How does a protein grip a surface that mixes charges, small apolar side chains, aromatic rings and polar amides? Burying the apolar groups pays, but every charge or amide stripped of water needs a new partner. That is the problem on this DUF3347 domain-containing protein from Flavobacteriaceae, where helices and loops form the site.

Target sequence: MKYKFFIPVFFVMLAFTACKNDTKNNTPETVEVDSADDITQNATKERSAKKEKVSFNDSKMEMVYRHYINLKDALVSTNTENASVAASELITAFNNAEAADTALKAAQNIVAANDIEEQRAAFVVVTTETENLLKDNVVSGTIYKQYCPMAFNNTGASWLSGSSDIMNPYFGDKMLRCGRIEAKIE

Starting nanobody sequence: QVQLVESGGGLVQAGGSLRLSCAASGFISNVWRMEWYRQAPGKEREGVASLFAFGHGTRYADSVKGRFTISRDNAKNTVYLQMNSLKPEDTAVYYCNVRSLTGDGKPYSYWGQGTQVTVSA

This is the structural model for those sequences.
């Protein structure tokens, strides 16, 4: 027999991608491949794709939201230094918004941690407290509450985003698209 | 006063196997990392295996890759270290470590008292 298939142990990693619900059924451009002039258009396309400005009835809430999103984006990029910087700015915004001590302590833990995994653990608490501050203060636009069931050892964790696109802050590049929209804050 | 209790250590011949267990005496909130460390006589404590809260990620020291497996039983709140193909250089006291966040978001670390593993030639 010339065709012998040896299944190496490497396929065990496939269970790790259980969030590969990467259905492109809603993506029209399967050829969404680049073009010669796409540098500017790609930037415009990324800005316009399911992203809209979110406005608040209070500028303090806008500052909380902005620094929360910067923190989320740093965790998506697995950037411990940028996460620490964004969390420092978020602490100032939390103080100005009179956030609960729990919010402040969780953000302080992100600043102090040198481990991305510890930062991501504390981010769960920051997300909950940020949602509590923002939920009744949105005037226009949409905040998406997104959820990954595999985060926190398969107990799940949420985050907030201004985009309907899934960019997972708990796994970063390891499982960037793991998640779904669970709720909208409008 | 939550305590971690290791068990399953002992004397084993080279090439043999042991399974270490680490059980918590009570509830620990927001566990984000579980680890095994070891310390041989006259040496610094070293990390052996890690299990991360975000997904099913594991990490192993190079000296134990392919021989040791960390795992967890959530129903029993227990962490395991399966040690196969044991070598005399695996002789050490093995410690369980659990990293958590308190309810107000402060980092906290729990350590067990250790269990002796001795691998004879």
């Amino acid at each position: 027999m010339k065709y012998k298939f040896f299944i190496p142990v490497f396929f065990v990693m496939l269970a790790f991608t259980a969030c590969k619900n990467d259905t492109k059924n809603n993506t029209p451009e399967t050829v969404e491949v680049d073009s010669a002039d796409d540098i500017t258009q790609n930037a415009t396309k990324e800005r316009s794709a399911k992203k809209e400005k979110v406005s608040f009835n209070d500028s303090k809430m806008e500052m909380v939201y902005r620094h929360y999103i910067n923190l989320k984006d740093a965790l998506v990029s697995t950037n411990t230094e940028n996460a620490s910087v964004a969390a420092s700015e978020l602490i100032t915004a939390f103080n100005n918004a009179e956030a609960a001590d729990t919010a402040l302590k969780a953000a302080q833990n992100i600043v102090a941690a040198n481990d991305i995994e510890e930062q991501r653990a504390a981010f769960v608490v920051v997300t909950t407290e940020t949602e509590n501050l923002l939920k009744d203060n949105v005037v226009s636009g949409t905040i998406y509450k997104q959820y990954c069931p595999m985060a926190f050892n398969n107990t799940g964790a949420s985050w907030l985003s201004g985009s309907s696109d899934i960019m997972n802050p708990y796994f970063g590049d390891k499982m960037l698209r793991c998640g779904r929209i669970e709720a909208k804050i409008e | 006063q939550v305590q971690l209790v290791e068990s399953g250590g002992g004397l084993v011949q080279a090439g043999g196997s042991l399974r270490l267990s680490c059980a918590a005496s009570g509830f620990i909130s927001n566990v984000w990392r579980m680890e095994w460390y070891r310390q041989a006589p006259g040496k610094e404590r070293e990390g052996v295996a890690s299990l991360f809260a975000f997904g099913h990620g594991t990490r192993y020291a190079d000296s134990v890759k392919g021989r040791f497996t960390i795992s967890r039983d959530n129903a029993k709140n227990t962490v395991y270290l399966q040690m196969n193909s044991l070598k005399p250089e695996d002789t050490a006291v093995y410690y369980c470590n659990v990293r958590s966040l308190t309810g107000d978001g402060k980092p906290y670390s729990y350590w067990g008292q250790g269990t002796q593993v001795t691998v004879s030639a």

Everything said here about structure and binding comes from computational prediction, not measurement. Residues are numbered sequentially along each chain, with no antibody scheme, and CDR1 to CDR3 are the nanobody's binding loops. The starting design, which cannot be placed on the target with confidence, is the first running best.

## Variant 1: position 54

The predicted effect of phenylalanine 54 to leucine, in CDR2, is detrimental. The substitution trades a flat ring for a smaller, branched side chain. Neither design docks reliably, so no contact can explain the difference, and the starting design stays.

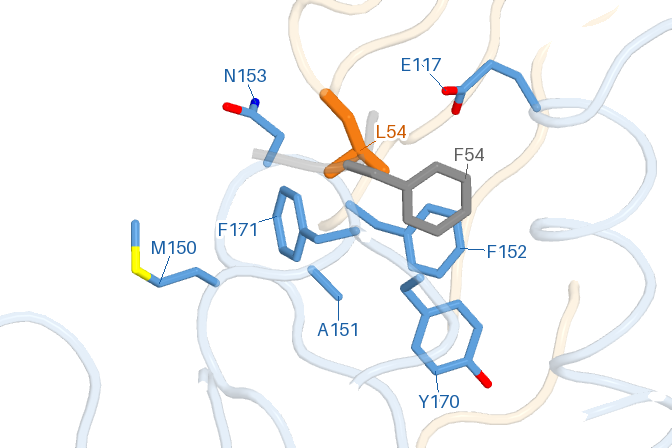
Phenylalanine 54 to leucine near the target's Glu117, Phe152 and Tyr170, with the old side chain gray, the new one orange and target residues blue. Only one of the repeated predictions is pictured each time, with dashes for its possible hydrogen bonds; only those that persist from model to model count as bonds in the text.

## Variant 2: positions 29, 52 and 106

Together, serine 29 to arginine, phenylalanine 52 to tyrosine and lysine 106 to threonine are expected to benefit affinity. A credible complex now appears. The binder's Tyr52 in CDR2 rests against the target's Glu117, its Thr106 in CDR3 grazes the target's Lys105 and Asn109, and its Arg29 in CDR1 finds no lasting partner. No single substitution can take the credit, and all three enter the running best.

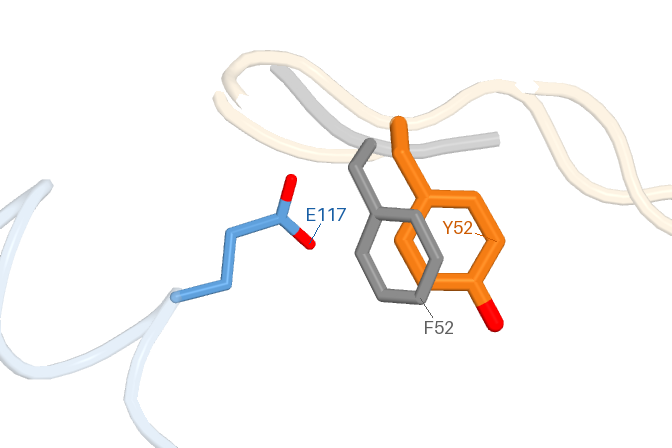
Phenylalanine 52 to tyrosine beside the target's Glu117.

## Variant 3: position 105

Engineered into the running best, glycine 105 to asparagine is predicted to loosen binding greatly. The binder's Gly105, in CDR3, makes a backbone hydrogen bond to the target's Asn109, whereas the variant has no dependable placement. Glycine fits tight spaces and adopts backbone angles that other residues resist, and either property may matter here.

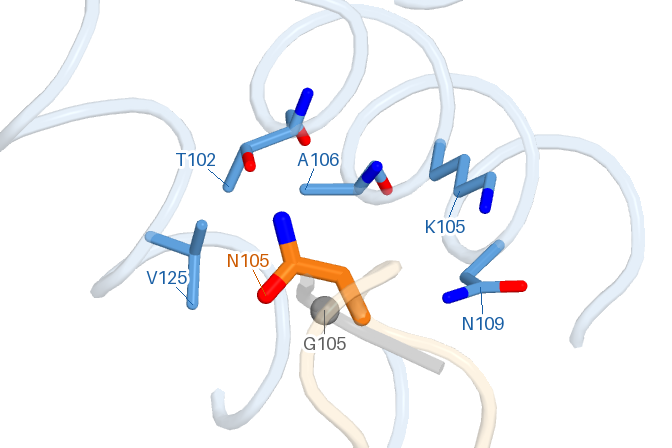
Glycine 105 to asparagine, laid onto the earlier pose, near the target's Lys105, Asn109 and Val125.

## Variant 4: position 105

With glycine 105 to aspartate, the binder is expected to fall far short of the running best. An acid might seem a good neighbor for the target's Lys105, but the docking again becomes uncertain, and with it the bond to the target's Asn109. Neutral and negative side chains of similar size fare alike, which points toward shape more than charge.

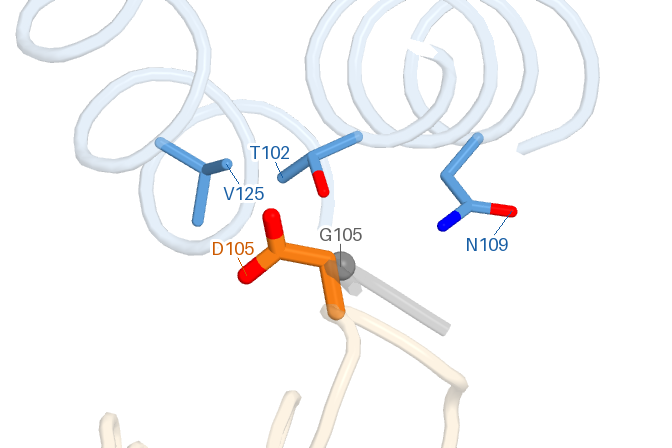
Aspartate replacing glycine 105, laid onto the earlier pose, with the target's Thr102, Asn109 and Val125.

## Variant 5: positions 50, 54 and 107

The modelled effect of serine 50 to arginine, phenylalanine 54 to tryptophan and proline 107 to lysine is strongly detrimental. In the running best, the binder's Phe54 nestles among the target's Glu117, Arg120, Ala121, Ala151, Phe152 and Tyr170. The binder's Pro107 leans on the target's Asn109, while its Ser50 has no regular contact. The variant cannot be docked convincingly. A larger ring could crowd the pocket, or losing proline could slacken CDR3, but these causes cannot be separated.

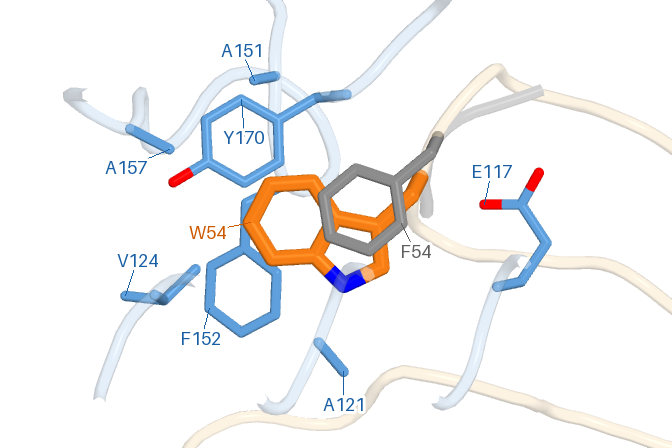
Phenylalanine 54 to tryptophan among the target's Glu117, Ala121, Phe152 and Tyr170.

## Variant 6: position 106

For threonine 106 to lysine, little or no effect on affinity is expected. The restored lysine lies against the target's Lys105, bringing like charges close, where threonine only brushed the surface. The binder moves, and its Ala53 loses a backbone hydrogen bond with the target's Asn153. Extra packing may offset these costs. Threonine stays, although this reversal suggests it was not the main source of the gain in variant 2.

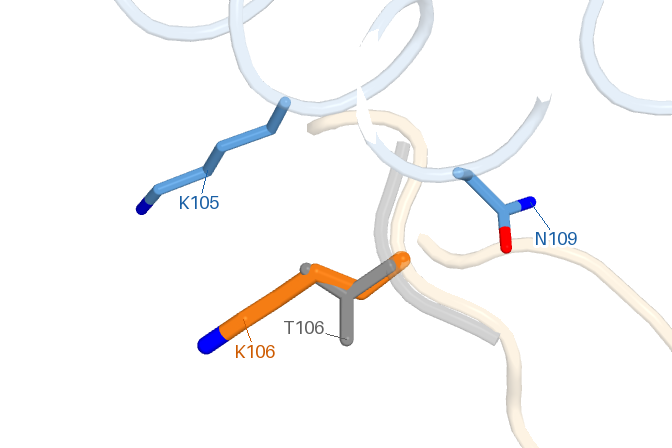
Threonine 106 to lysine beside the target's Lys105 and Asn109.

## Variant 7: positions 49, 55 and 101

Built into the running best, alanine 49 to valine, glycine 55 to proline and leucine 101 to phenylalanine sharply weaken predicted binding. The binder's Leu101, in CDR3, covers the target's Ala121 and Ala122. Its Gly55 skims the target's Phe171 and Lys174, and its framework Ala49 stays off the interface. No clear complex survives. Proline may distort CDR2, or the ring may be too bulky over the alanines, but neither is tested alone.

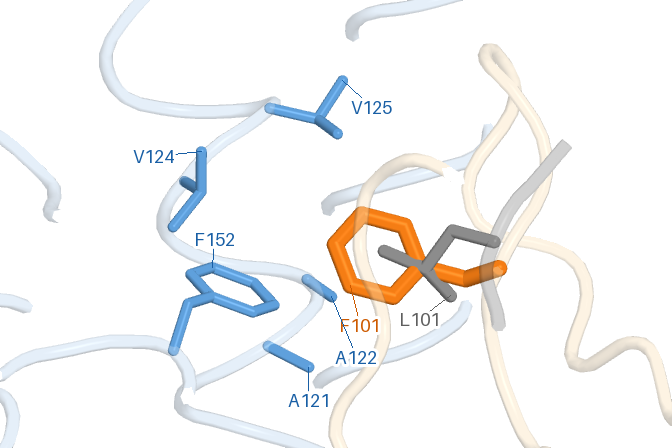
Leucine 101 to phenylalanine, laid onto the earlier pose, by the target's Ala121, Ala122 and Phe152.

## Variant 8: position 54

As long as phenylalanine 54 to glutamate is included, the binder is predicted to underperform the running best. The ring's packing gives way to a backbone hydrogen bond with the target's Asn153, and the binder repositions. Its Tyr52 and His56 gain hydrogen bonds to the target's Asp115 and Glu117, respectively. However, its Arg33 loses a salt bridge to that glutamate, and its Ala53 loses bonds to the target's Glu117 and Asn153. The new polar contacts apparently cannot repay these losses and the vacated pocket.

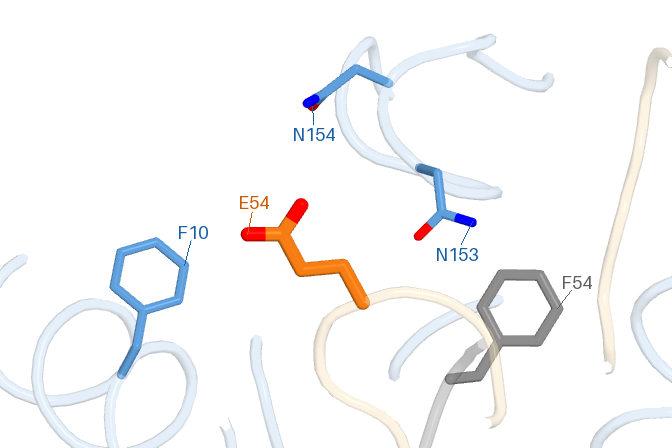
Phenylalanine 54 to glutamate, with the old binder laid onto the new pose, near the target's Phe10, Asn153 and Asn154.

## Variant 9: positions 46, 50 and 51

The computed effect of glutamate 46 to isoleucine, serine 50 to threonine and leucine 51 to valine is very unfavorable. Of the original residues, only the binder's Leu51 keeps contact, lying against the target's Asn153, and the variant has no trustworthy docking. Shortening the leucine could cost that contact, but three new beta-branched side chains might also disturb the nanobody itself.

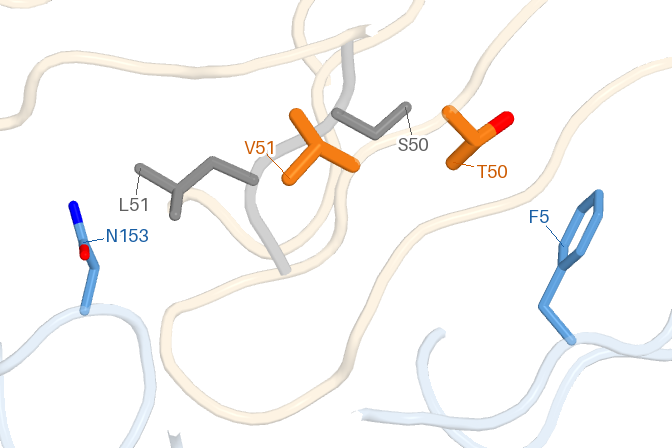
Leucine 51 to valine and serine 50 to threonine, with the target's Phe5 and Asn153.

## Variant 10: positions 48, 53 and 105

The expected effect on affinity of valine 48 to alanine, alanine 53 to isoleucine and glycine 105 to arginine is severely detrimental. The binder's framework Val48 is not a contact, but its Ala53 touches the target's Phe152 and uses its backbone to bond with the target's Glu117, Phe152 and Asn153. The variant finds no settled position. Isoleucine may obstruct that close approach, though replacing the binder's Gly105 could suffice, judging from variants 3 and 4.

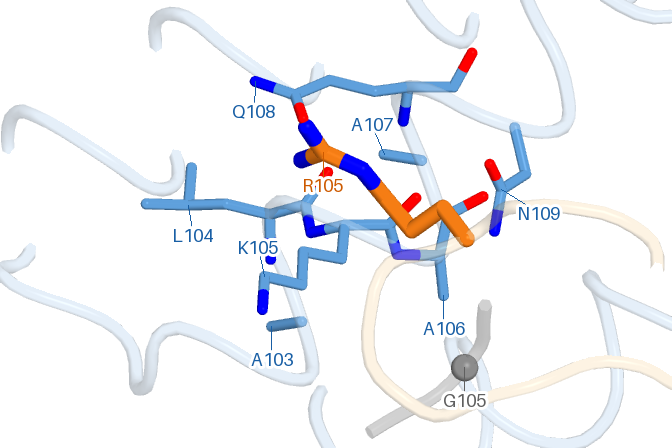
Glycine 105 to arginine, laid onto the earlier pose, along the target's Ala103 to Asn109.

## Variant 11: positions 49, 52 and 54

Introduced together, alanine 49 to isoleucine, tyrosine 52 to threonine and phenylalanine 54 to leucine are predicted to loosen binding drastically. CDR2 gives up the ring against the target's Glu117 and the ring in the adjoining pocket, while the framework gains bulk away from the target. The docking becomes unreliable. Lost aromatic surface is a plausible cause, though the blame cannot be divided.

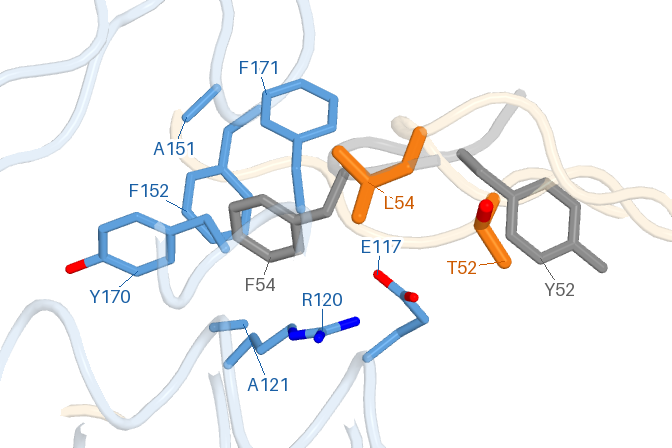
Phenylalanine 54 to leucine and tyrosine 52 to threonine, near the target's Glu117, Arg120, Phe152 and Tyr170.

## Variant 12: position 104

Carrying aspartate 104 to tyrosine, the binder should track the running best closely in predicted affinity. The aspartate, in CDR3, forms a salt bridge with the target's Lys105, whereas tyrosine only brushes the target's Thr102, Lys105 and Ala106. The bridge seems dispensable in this design, perhaps because water competes for both charges. Aspartate is retained.

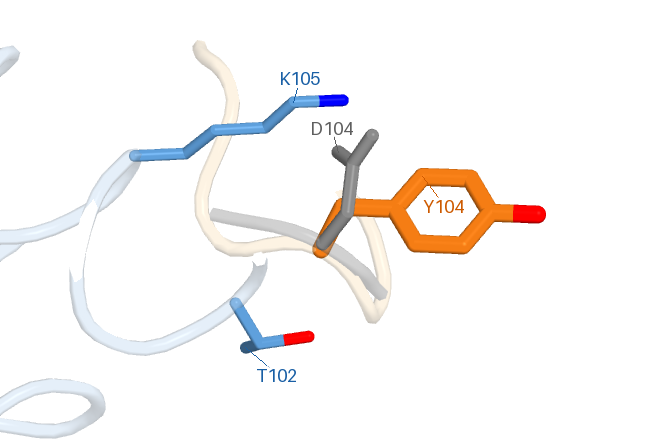
Aspartate 104 to tyrosine beside the target's Thr102 and Lys105.

## Variant 13: position 54

The predicted effect of phenylalanine 54 to leucine, now made alone in a design that docks, is strongly detrimental. The ring spans the target's helix at Arg120 and Ala121 and its loops at Phe152 and Tyr170. With leucine, the complex is no longer well defined. Being hydrophobic is evidently not enough, and the pocket probably suits the ring's breadth and flatness.

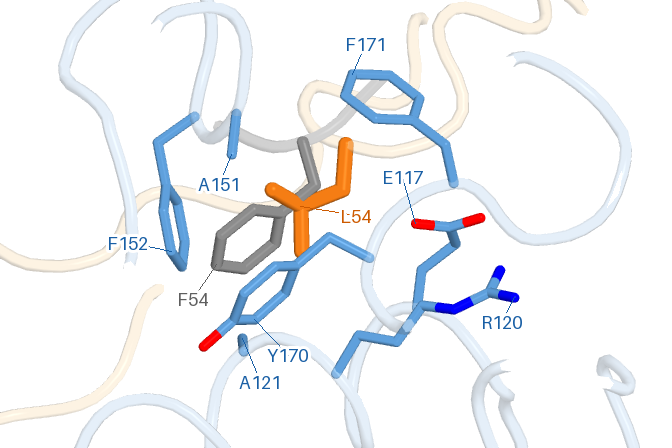
Leucine replacing phenylalanine 54 among the target's Arg120, Ala121, Phe152 and Tyr170.

## Variant 14: position 53

For alanine 53 to glycine, the expected effect on affinity is beneficial. The binder's Gly53 keeps the backbone bond to the target's Glu117 but loses alanine's contacts with the target's Phe152 and Asn153. As the binder resettles, its Phe54 leaves the target's Ala151 and its Leu101 leaves the target's Ala122. These losses do not explain the gain, although a more flexible CDR2 might. Glycine joins the running best.

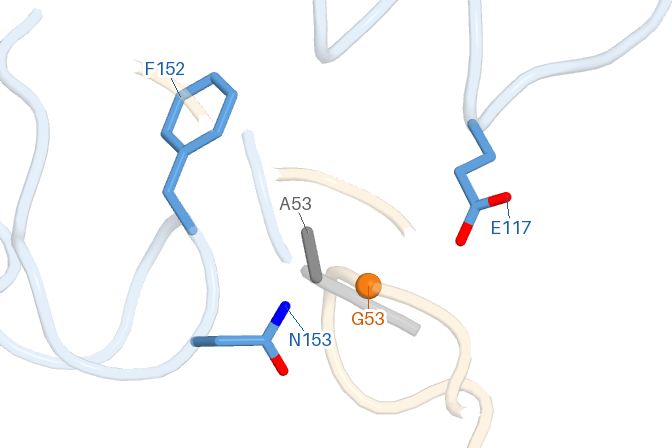
Alanine 53 to glycine near the target's Glu117, Phe152 and Asn153.

## Variant 15: position 105

Engineered into the new running best, glycine 105 to lysine greatly weakens modelled binding. Glycine still bonds through its backbone to the target's Asn109, while the lysine variant cannot be placed securely. Neutral, negative and positive replacements have now all fared badly, supporting the inference that this position needs glycine's small size or flexibility.

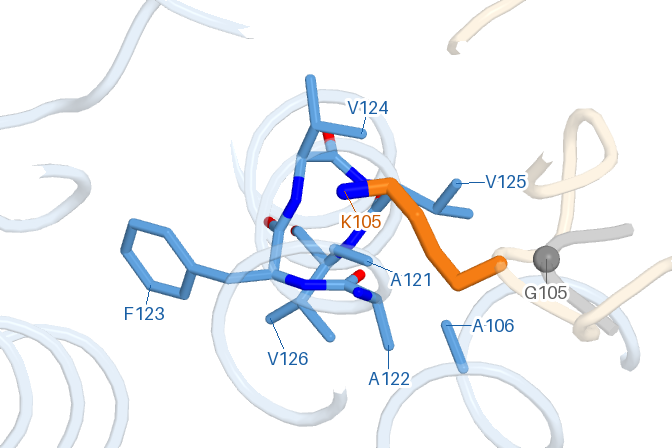
Glycine 105 to lysine, laid onto the earlier pose, near the target's Ala106, Ala122 and Val125.

## Variant 16: position 104

With aspartate 104 to phenylalanine, the binder is predicted to trail the running best by a wide margin. Packing against the target's Thr102 and Lys105 dwindles to a light touch and the salt bridge disappears, although the binder's Phe54 regains the target's Ala151. Tyrosine also gave up the bridge at little cost, so that loss alone is an incomplete explanation. Tyrosine's hydroxyl may suit this polar spot, or the intervening glycine at binder position 53 may change what is tolerated.

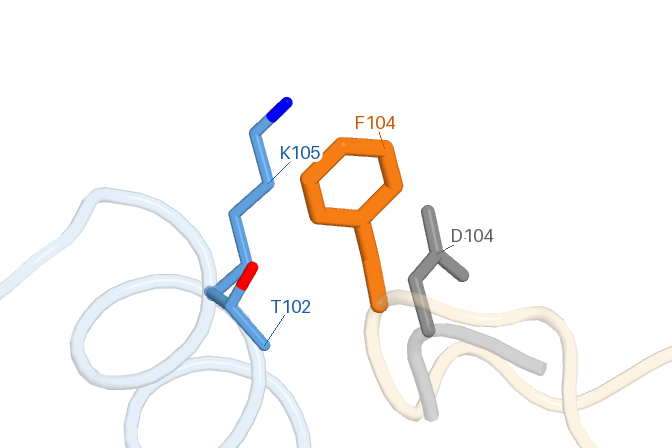
Aspartate 104 to phenylalanine beside the target's Thr102 and Lys105.

## Variant 17: position 108

The computed effect of tyrosine 108 to serine is favorable. Neither side chain at this CDR3 position stays in contact with the target, so the effect is probably indirect. The binder's Gly53 gains backbone-to-backbone hydrogen bonds with the target's Phe152 and Asn153, and its Leu51 settles against that asparagine. Meanwhile, the bonds from the binder's Gly53 to the target's Glu117 and from its Gly105 to the target's Asn109 disappear. Serine is carried forward.

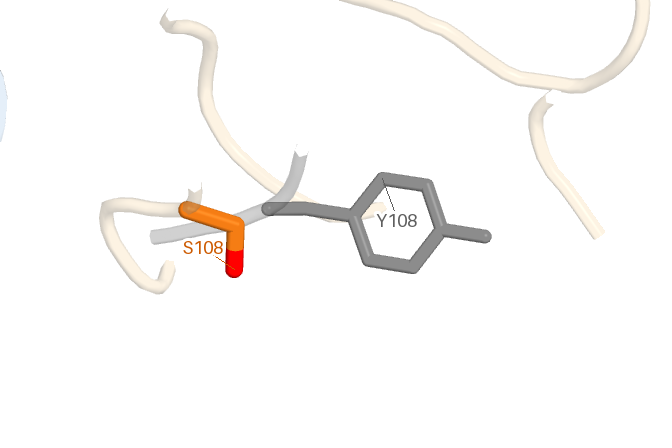
Tyrosine 108 to serine, with no target residue close enough to be drawn.

## Variant 18: positions 30, 54 and 106

Combining asparagine 30 to aspartate, phenylalanine 54 to tryptophan and threonine 106 to proline is expected to be highly detrimental to affinity. In the running best, the binder's Asn30 lies against the target's Phe152, its Phe54 fills the pocket, and its Thr106 hydrogen-bonds to the target's Lys105. The variant yields no convincing complex. A charge beside an aromatic face, an oversized ring or a lost hydroxyl could each contribute.

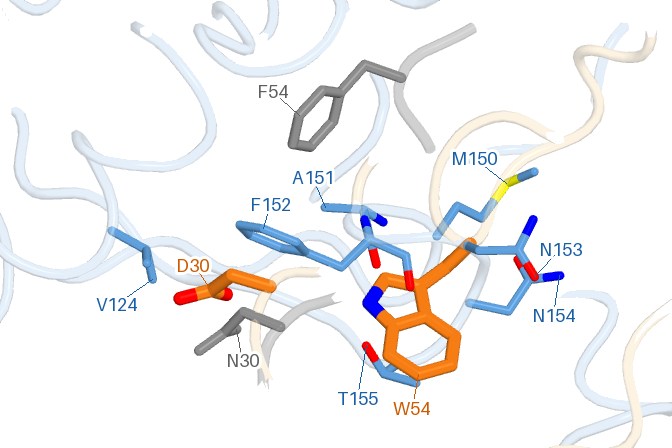
Phenylalanine 54 to tryptophan and asparagine 30 to aspartate, laid onto the earlier pose, by the target's Ala151, Phe152 and Asn153.

## What the target asks of a binder

The best design is variant 17, which docks confidently and is predicted to bind far better than the start. It carries Arg29, Tyr52, Gly53, Thr106 and Ser108.

Final sequence: QVQLVESGGGLVQAGGSLRLSCAASGFIRNVWRMEWYRQAPGKEREGVASLYGFGHGTRYADSVKGRFTISRDNAKNTVYLQMNSLKPEDTAVYYCNVRSLTGDGTPSSYWGQGTQVTVSA

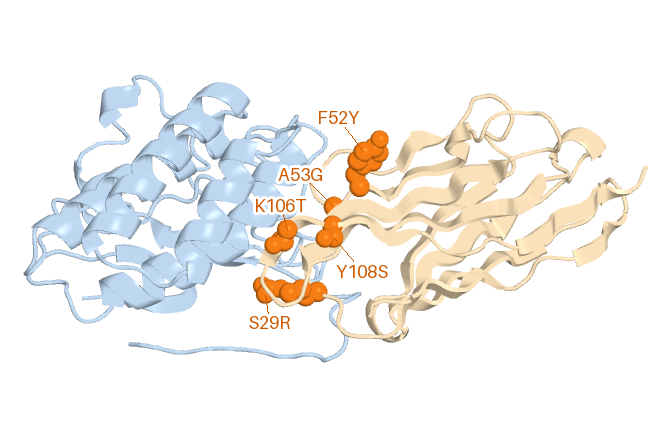
The whole final complex, with the target pale blue, the binder pale orange and the side chains that differ from the start as orange spheres.

The predictions favor phenylalanine at binder position 54, seated among the target's Glu117, Arg120, Ala121, Ala151, Phe152 and Tyr170. Next to it they favor glycine at 53, whose backbone pairs with the target's Phe152 and Asn153. The binder's Asn30, Met34, Leu51 and framework Asn74 surround the same target loop. Along the helix, the binder's Trp32 and Leu101 cover the target's Ala121, and its Arg33 pairs with the target's Glu117. These supporting residues are seen in the model but never tested singly.

In CDR3, the predictions favor glycine at 105, probably for its shape, since its hydrogen bond is absent from the final design. They also prefer serine to tyrosine at 108. The binder's polar Asp104 and Thr106 meet the target's Lys105, though each tolerates one replacement, and its Pro107 rests on the target's Asn109 and Glu118.

The predictions disfavor leucine or glutamate at binder position 54, phenylalanine at 104 and every side chain tried at 105. Tryptophan at 54 and isoleucine at 53 also look risky, but appear only alongside other substitutions.